# Notebook: a 92-residue minibinder on a DUF4111 domain

## The starting design and how it sat

The target was a DUF4111 domain-containing protein, and the chain modelled may be one domain of it.

Target sequence: MVLFGQKVEWGVLGISRLYYTMYEMDIVSKYEAGKYVLEGVPPDFEKILKEALRIRKGESKSYYSSPFKRRKDTLSFMWYMIPQFND

Starting binder sequence: MTKEELIEDAAFDTFLAFFAYLMIMSDLSKINPKSVKRISKILIYVYTKGLKEVDDPKIKENLEKQIEILKTDDPDEIIKKIREYFDKKFNQ

Modelled complex:
Amino acid sequence: MVLFGQKVEWGVLGISRLYYTMYEMDIVSKYEAGKYVLEGVPPDFEKILKEALRIRKGESKSYYSSPFKRRKDTLSFMWYMIPQFND
Amino acid sequence: MTKEELIEDAAFDTFLAFFAYLMIMSDLSKINPKSVKRISKILIYVYTKGLKEVDDPKIKENLEKQIEILKTDDPDEIIKKIREYFDKKFNQ
Repeated sequence: MVLFGQKVEWGVLGISRLYYTMYEMDIVSKYEAGKYVLEGVPPDFEKILKEALRIRKGESKSYYSSPFKRRKDTLSFMWYMIPQFND
Repeated sequence: MTKEELIEDAAFDTFLAFFAYLMIMSDLSKINPKSVKRISKILIYVYTKGLKEVDDPKIKENLEKQIEILKTDDPDEIIKKIREYFDKKFNQ
């Protein structure tokens, strides 16, 4: 489920970690993977990436007022990223 | 976090992300076997490199199991094996 912060973190940073691995062929922390991806995403995904990085750092002030909007943005990010692994 | 703990954590996450990729592409009828094999080969390369940095026998065993699954050629079989791997992990 992506309604909870931990599931948002996994859905965003876990996918980002695979993306990093595909491009750099190396191991990286979740936080660094998220930063790597943040530099290259369309502006539409900056907020959810920043939110995942916030959760990873343990910072308390969410970028979101709605957990359902956050869930929707997490899923949208995954749907954007995952097809890119197909050639 | 130690180097080998980072390796274990990263391998687990990328394995789970690969599973999500497979499930989504399978549900959409968009499995591309060449893409699956390319990703598997990259993960095998990275995991094998990471395995050389691991001394803990439990972490080594986990990585070796993941590598073994990644060597599977058939995407449907990879999906099955990864599902079984996570079912075992989450029932322990």

Nothing here was measured at the bench: the structures and the effects of every mutation are computed predictions.

In the starting model, two binder helices lay against the target. Helix 1 placed D9 and D13 by the target's R17, A17 by I15 and L18, and Y21 and I24 by a nonpolar patch that included I82. Helix 2 ran past the target's M22 and M25, with R38 near D87 at one end and K49 near D26 at the other. The loop between them reached N86.

This design was the first baseline. Each variant was compared with the best design so far, and its two mutations were modelled together, so an effect belonged to the pair unless another variant separated them.

## The acidic and nonpolar faces of helix 1

The first variant carried two helix 1 mutations, D to T at position 9 and D to P at position 13. It was a much poorer predicted binder, so the baseline stood. D9 had formed a salt bridge with the target's R17, and D13 had paired with both R17 and K30. The model found no reliable placement for the variant. A likely reason is that both negative charges facing those basic residues were gone, and proline also tends to disrupt a helix.

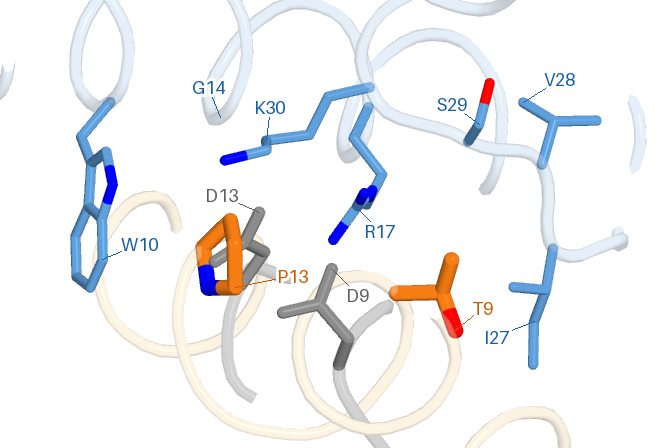
Close-up of D9T and D13P near the target's R17 and K30, with the old side chains in gray, the new ones in orange and the target's residues in blue. Here and below, any dashes link polar atoms that lie close in one sampled model; a bond that most other predictions lack is treated as absent in the text.

Next came A to D at position 17 in helix 1, with Y to M at position 45 in helix 2. Predicted affinity fell sharply, and the baseline was kept. A17 had rested against the target's I15 and L18, while Y45 had touched M25. Again the binder could not be placed with any certainty. The aspartate probably suited its site badly, since it put a charge against two nonpolar side chains.

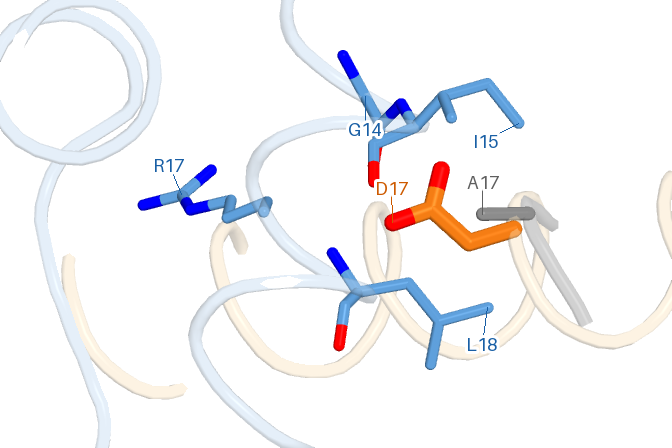
Close-up of A17D, with the variant laid onto the earlier design's pose, near the target's I15, R17 and L18.

## The connecting loop and the middle of helix 2

This variant combined K to M at position 30, in the loop, with V to P at position 46, in helix 2. The calculation strongly disfavored it, and the baseline did not change. K30 had hydrogen-bonded to the target's N86 through its own backbone, not its side chain. V46 had sat among T21, M25, D26 and I27. No dependable pose emerged for the pair. Proline's poor fit within a helix may have contributed.

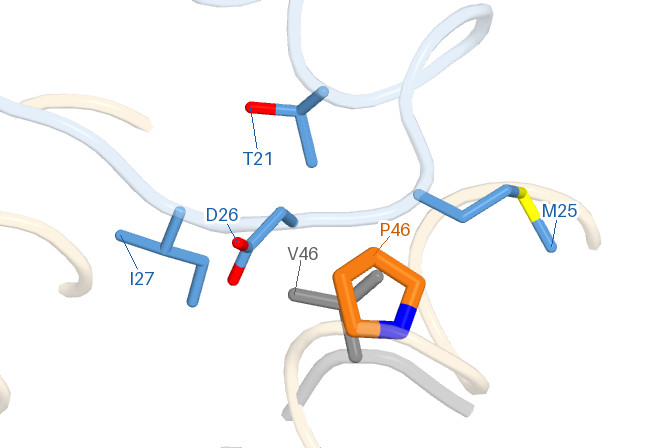
Close-up of V46P near the target's T21, M25, D26 and I27.

The following variant had A to K at position 10 in helix 1 and Y to F at position 45 in helix 2. It was far less likely to bind, by the model, and was not carried forward. A10 had contacted the target's R17 and I27; K10 kept only I27. F45 still met M25, as the tyrosine had. Nearby, D9 lost its salt bridge with R17. Bringing a positive lysine close to the positive R17 plausibly caused some of the harm.

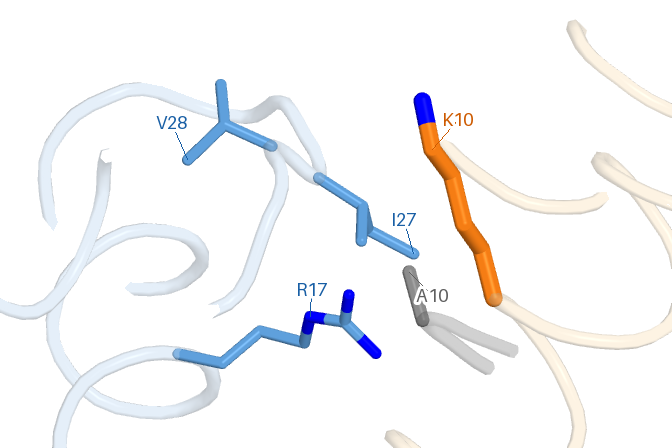
Close-up of A10K near the target's R17, I27 and V28.

## Positions 18 and 20 on helix 1

Here both mutations replaced phenylalanine with leucine in helix 1, F to L at position 12 and F to L at position 18. Predicted binding was greatly reduced, and the baseline stayed in place. F12 had no steady contact with the target, and F18 only grazed the target's L18, as did its replacement. Elsewhere, A17 lost I15 and Y21 lost its packing on N86. The direct contacts of the two mutated positions did not explain so large a drop.

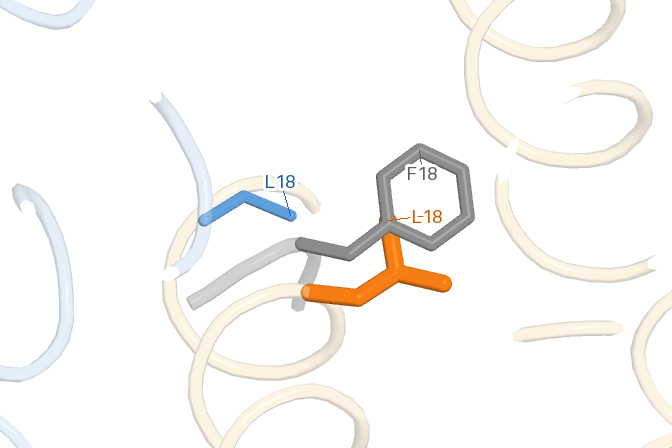
Close-up of F18L near the target's L18.

Position 18 changed again, F to A, alongside T to S at position 48 in helix 2. This, too, was a much poorer predicted binder than the baseline, which remained. A18 kept the same slight contact with the target's L18, and position 48 had no steady contact before or after. A17 lost I15, and M25 lost P83. The smaller alanine may have let helix 1 settle differently, though the contacts alone did not prove it.

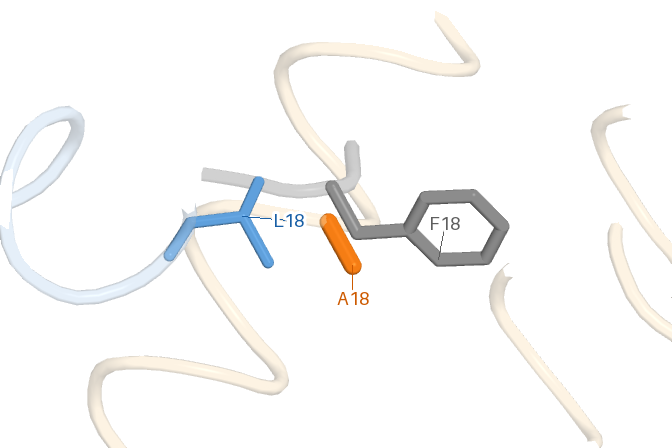
Close-up of F18A near the target's L18.

A third change at this site, F to E at position 18, came with K to G at position 49 in helix 2. Predicted affinity fell by a large margin, leaving the baseline as it was. E18 moved against the target's G14 in a shifted pose, and A17 lost both I15 and L18. At position 49, the lysine's salt bridge with D26 and its hydrogen bond to the backbone of M25 disappeared. Glycine has no side chain to replace either, which probably weakened that end.

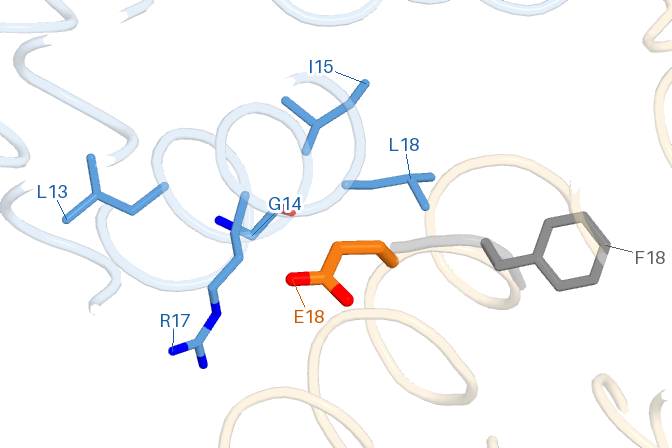
Close-up of F18E, with the old binder laid onto the new pose, near the target's G14, I15 and L18.

Two further helix 1 mutations followed, A to E at position 20 and L to I at position 28. The calculation disfavored the pair heavily, and the baseline held. A20 had made slight contact with the target's I82, while E20 made only slight contact with W10. I28 kept the packing on W79 that L28 had made. A charged glutamate was probably a poor match for this largely nonpolar area.

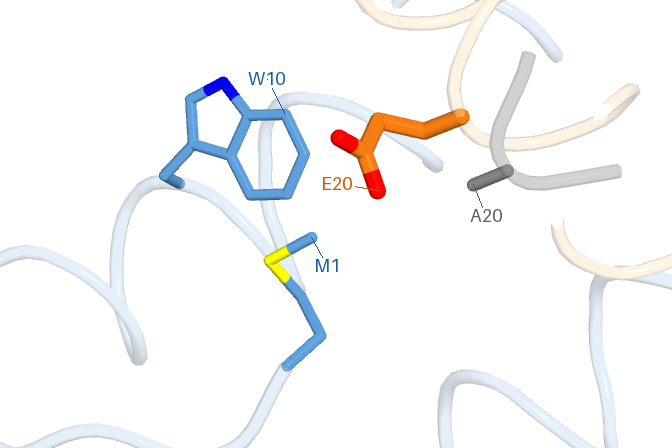
Close-up of A20E near the target's M1 and W10.

## The two ends of the contact surface

This variant paired L to P at position 6, early in helix 1, with R to Q at position 38 in helix 2. It was a poorer predicted binder, and the baseline was retained. L6 had packed on the target's S29, and P6 had no steady contact. R38 had formed a salt bridge with D87 and a hydrogen bond to the backbone of F85; Q38 kept neither. Losing the arginine's charge opposite D87 was one plausible cause.

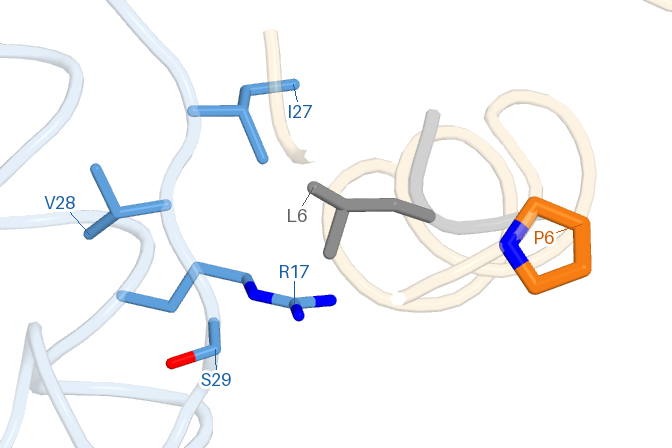
Close-up of L6P near the target's R17, I27, V28 and S29.

Helix 1 then received D to S at position 13 and L to I at position 16. Predicted binding was essentially unchanged, so the baseline was not replaced. S13 gave up the salt bridges with the target's R17 and K30 but hydrogen-bonded to R17. I16 lost the contact L16 had made with W10. The backbone of D9 gained a hydrogen bond to R17. Serine's polarity may have preserved enough of the interaction to offset the lost charge.

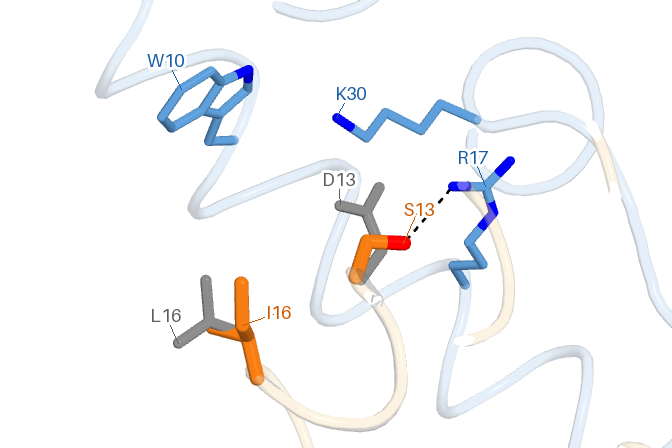
Close-up of D13S and L16I near the target's W10, R17 and K30.

## Helix 2 and the loop before it

In the next variant, F to L at position 18 in helix 1 was joined by L to F at position 43 in helix 2. Predicted affinity dropped steeply, and the baseline stayed. L43 had only brushed the target's L18 and T21, whereas F43 packed on both. Even so, D9 lost its salt bridge with R17, and L6 and I7 lost their contacts with S29 and I27. The bulkier phenylalanine may have gained local contact at the expense of the fit at the start of helix 1.

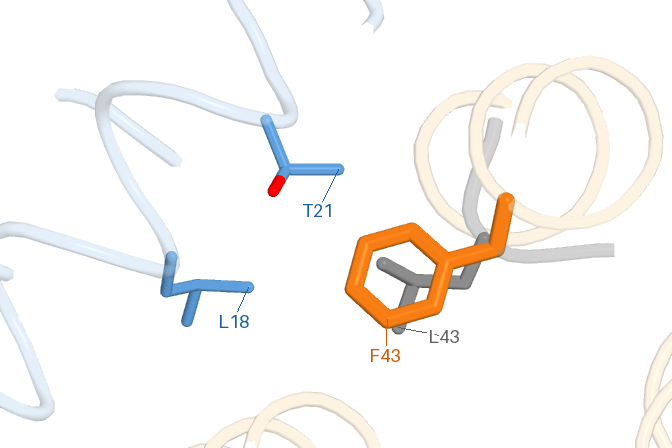
Close-up of L43F near the target's L18 and T21.

N to Q at position 32, in the loop, was then tried with V to I at position 46 in helix 2. By the model, this variant was much less likely to bind, and the baseline was unaltered. Q32 packed on the target's N86, which N32 had barely met. I46 kept M25, D26 and I27 but lost T21, and the D9 salt bridge with R17 vanished. Isoleucine's extra bulk may have been awkward in a site that held valine.

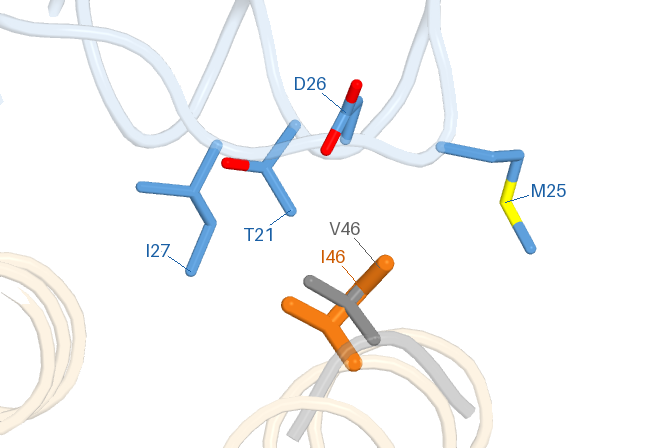
Close-up of V46I near the target's T21, M25, D26 and I27.

The same loop position changed from N to G at position 32, together with K to M at position 49 in helix 2. A large fall in predicted affinity followed, and the baseline continued unchanged. N32 had touched the target's N86 and D87 only lightly; K49 had formed a salt bridge with D26. The model gave no trustworthy placement for the variant. Methionine, being uncharged, could not keep that salt bridge, a probable part of the loss.

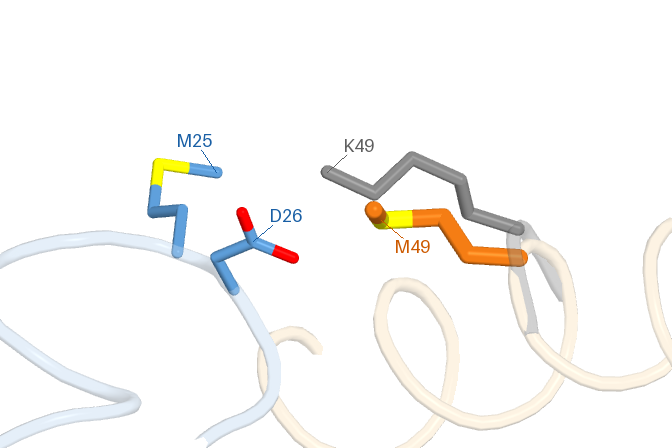
Close-up of K49M, with the variant laid onto the earlier design's pose, near the target's M25 and D26.

## Helix 1 beside W10, W79 and I82

This variant carried A to L at position 20 in helix 1 and F to L at position 90 in helix 4. It was a better predicted binder and became the new baseline. L20 packed on the target's W10 and I82, where A20 had made only slight contact with I82. Position 90 had no steady target contact with either residue. The larger nonpolar side chain at position 20 probably helped by filling more of this nonpolar area.

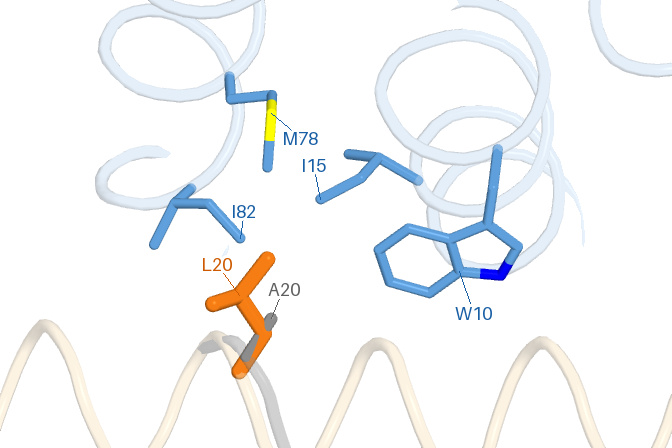
Close-up of A20L near the target's W10, I15, M78 and I82.

On that design, L to G at position 16 and I to V at position 24 were introduced, both in helix 1. Predicted affinity rose again, and both mutations were carried into the baseline. V24 preserved the contacts of I24 with the target's W79 and I82. G16 lost the contact L16 had made with W10, and A10 lost its packing on R17. The contacts showed no clear source for the gain, although valine's nonpolar character evidently still suited the patch.

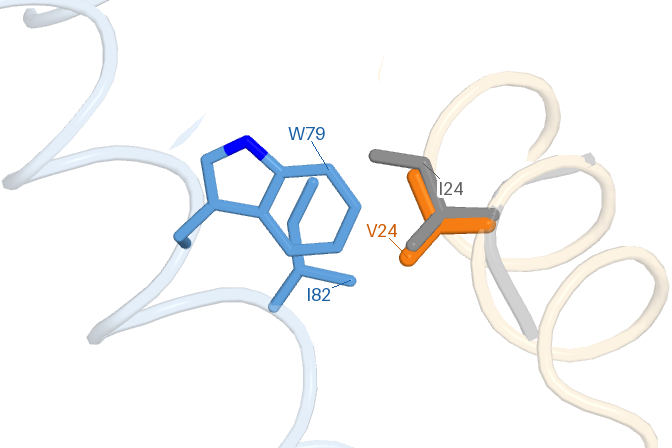
Close-up of I24V near the target's W79 and I82.

## Helix 1 and position 46 revisited

With the updated baseline, A to H at position 10 was combined with Y to I at position 21, both in helix 1. The calculation rated the variant about equal to the baseline, which was kept. H10 packed on the target's R17, T21 and I27 and hydrogen-bonded to T21. I21 kept I82 and F85 but lost the tyrosine's packing and hydrogen bond at N86. The new polar contact at one site may have balanced the loss at the other.

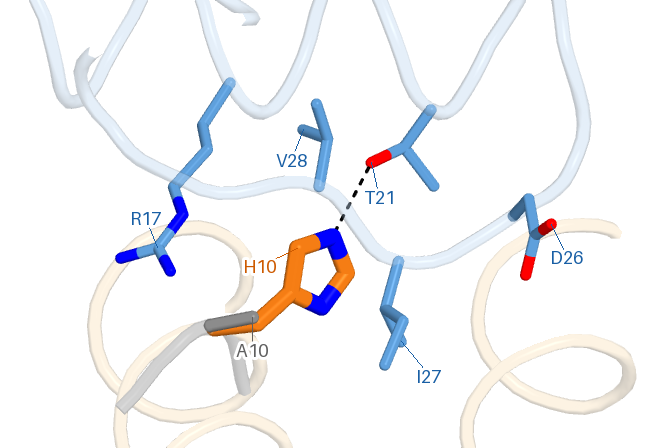
Close-up of A10H near the target's R17, T21 and I27.

The last variant put L to A at position 20 in helix 1 and V to I at position 46 in helix 2. Predicted binding was reduced, and the baseline remained. L20 had packed on the target's I15 and I82; A20 met F4 instead. I46 again lost T21 while keeping M25 and D26, and K49 lost its salt bridge with D26. The smaller alanine probably left the nonpolar area less well covered.

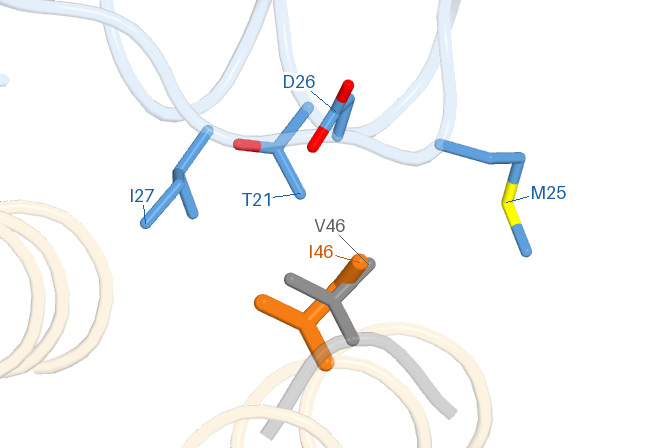
Close-up of V46I near the target's T21, M25, D26 and I27.

The best design was therefore the baseline carrying A20L, F90L, L16G and I24V, with a predicted affinity far above that of the starting design.

Final binder sequence: MTKEELIEDAAFDTFGAFFLYLMVMSDLSKINPKSVKRISKILIYVYTKGLKEVDDPKIKENLEKQIEILKTDDPDEIIKKIREYFDKKLNQ

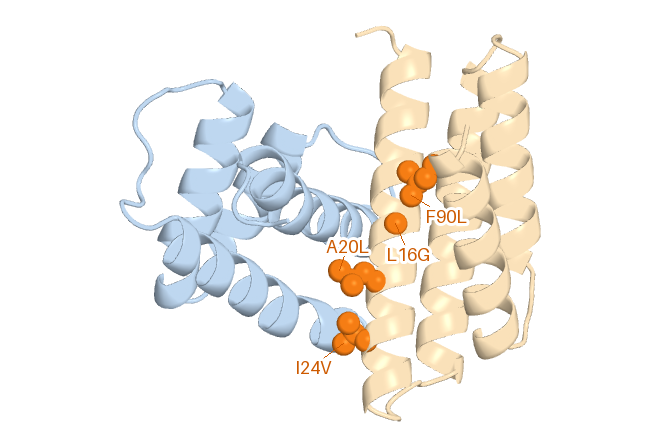
The whole final complex, with the target in pale blue, the binder in pale orange and the side chains that differ from the start as orange spheres.

## What this target wants from a binder

The predictions favored acidic residues at positions 9 and 13, facing the target's basic R17 and K30, although serine at 13 was tolerated alongside L16I. Position 10 appeared to accept alanine or histidine better than lysine. Along the nonpolar stretch, they favored alanine at 17, leucine at 20, and valine or isoleucine at 24. Leucine at 20 had the clearest support: alanine and glutamate there both belonged to less favored designs, though always with a partner mutation. Tyrosine at 21 could give way to isoleucine when histidine was at 10.

On helix 2, the predictions favored valine at 46, arginine at 38 near D87 and lysine at 49 near D26. Phenylalanine at 18 also seemed worth keeping, since leucine, alanine and glutamate all came with large losses, for reasons its slight target contact did not reveal.

The patterns to avoid were charge against the nonpolar patch, extra positive charge near R17, and proline within the contacting helices. Each of these warnings came from paired mutations, so each remains a predicted tendency, not a proven rule.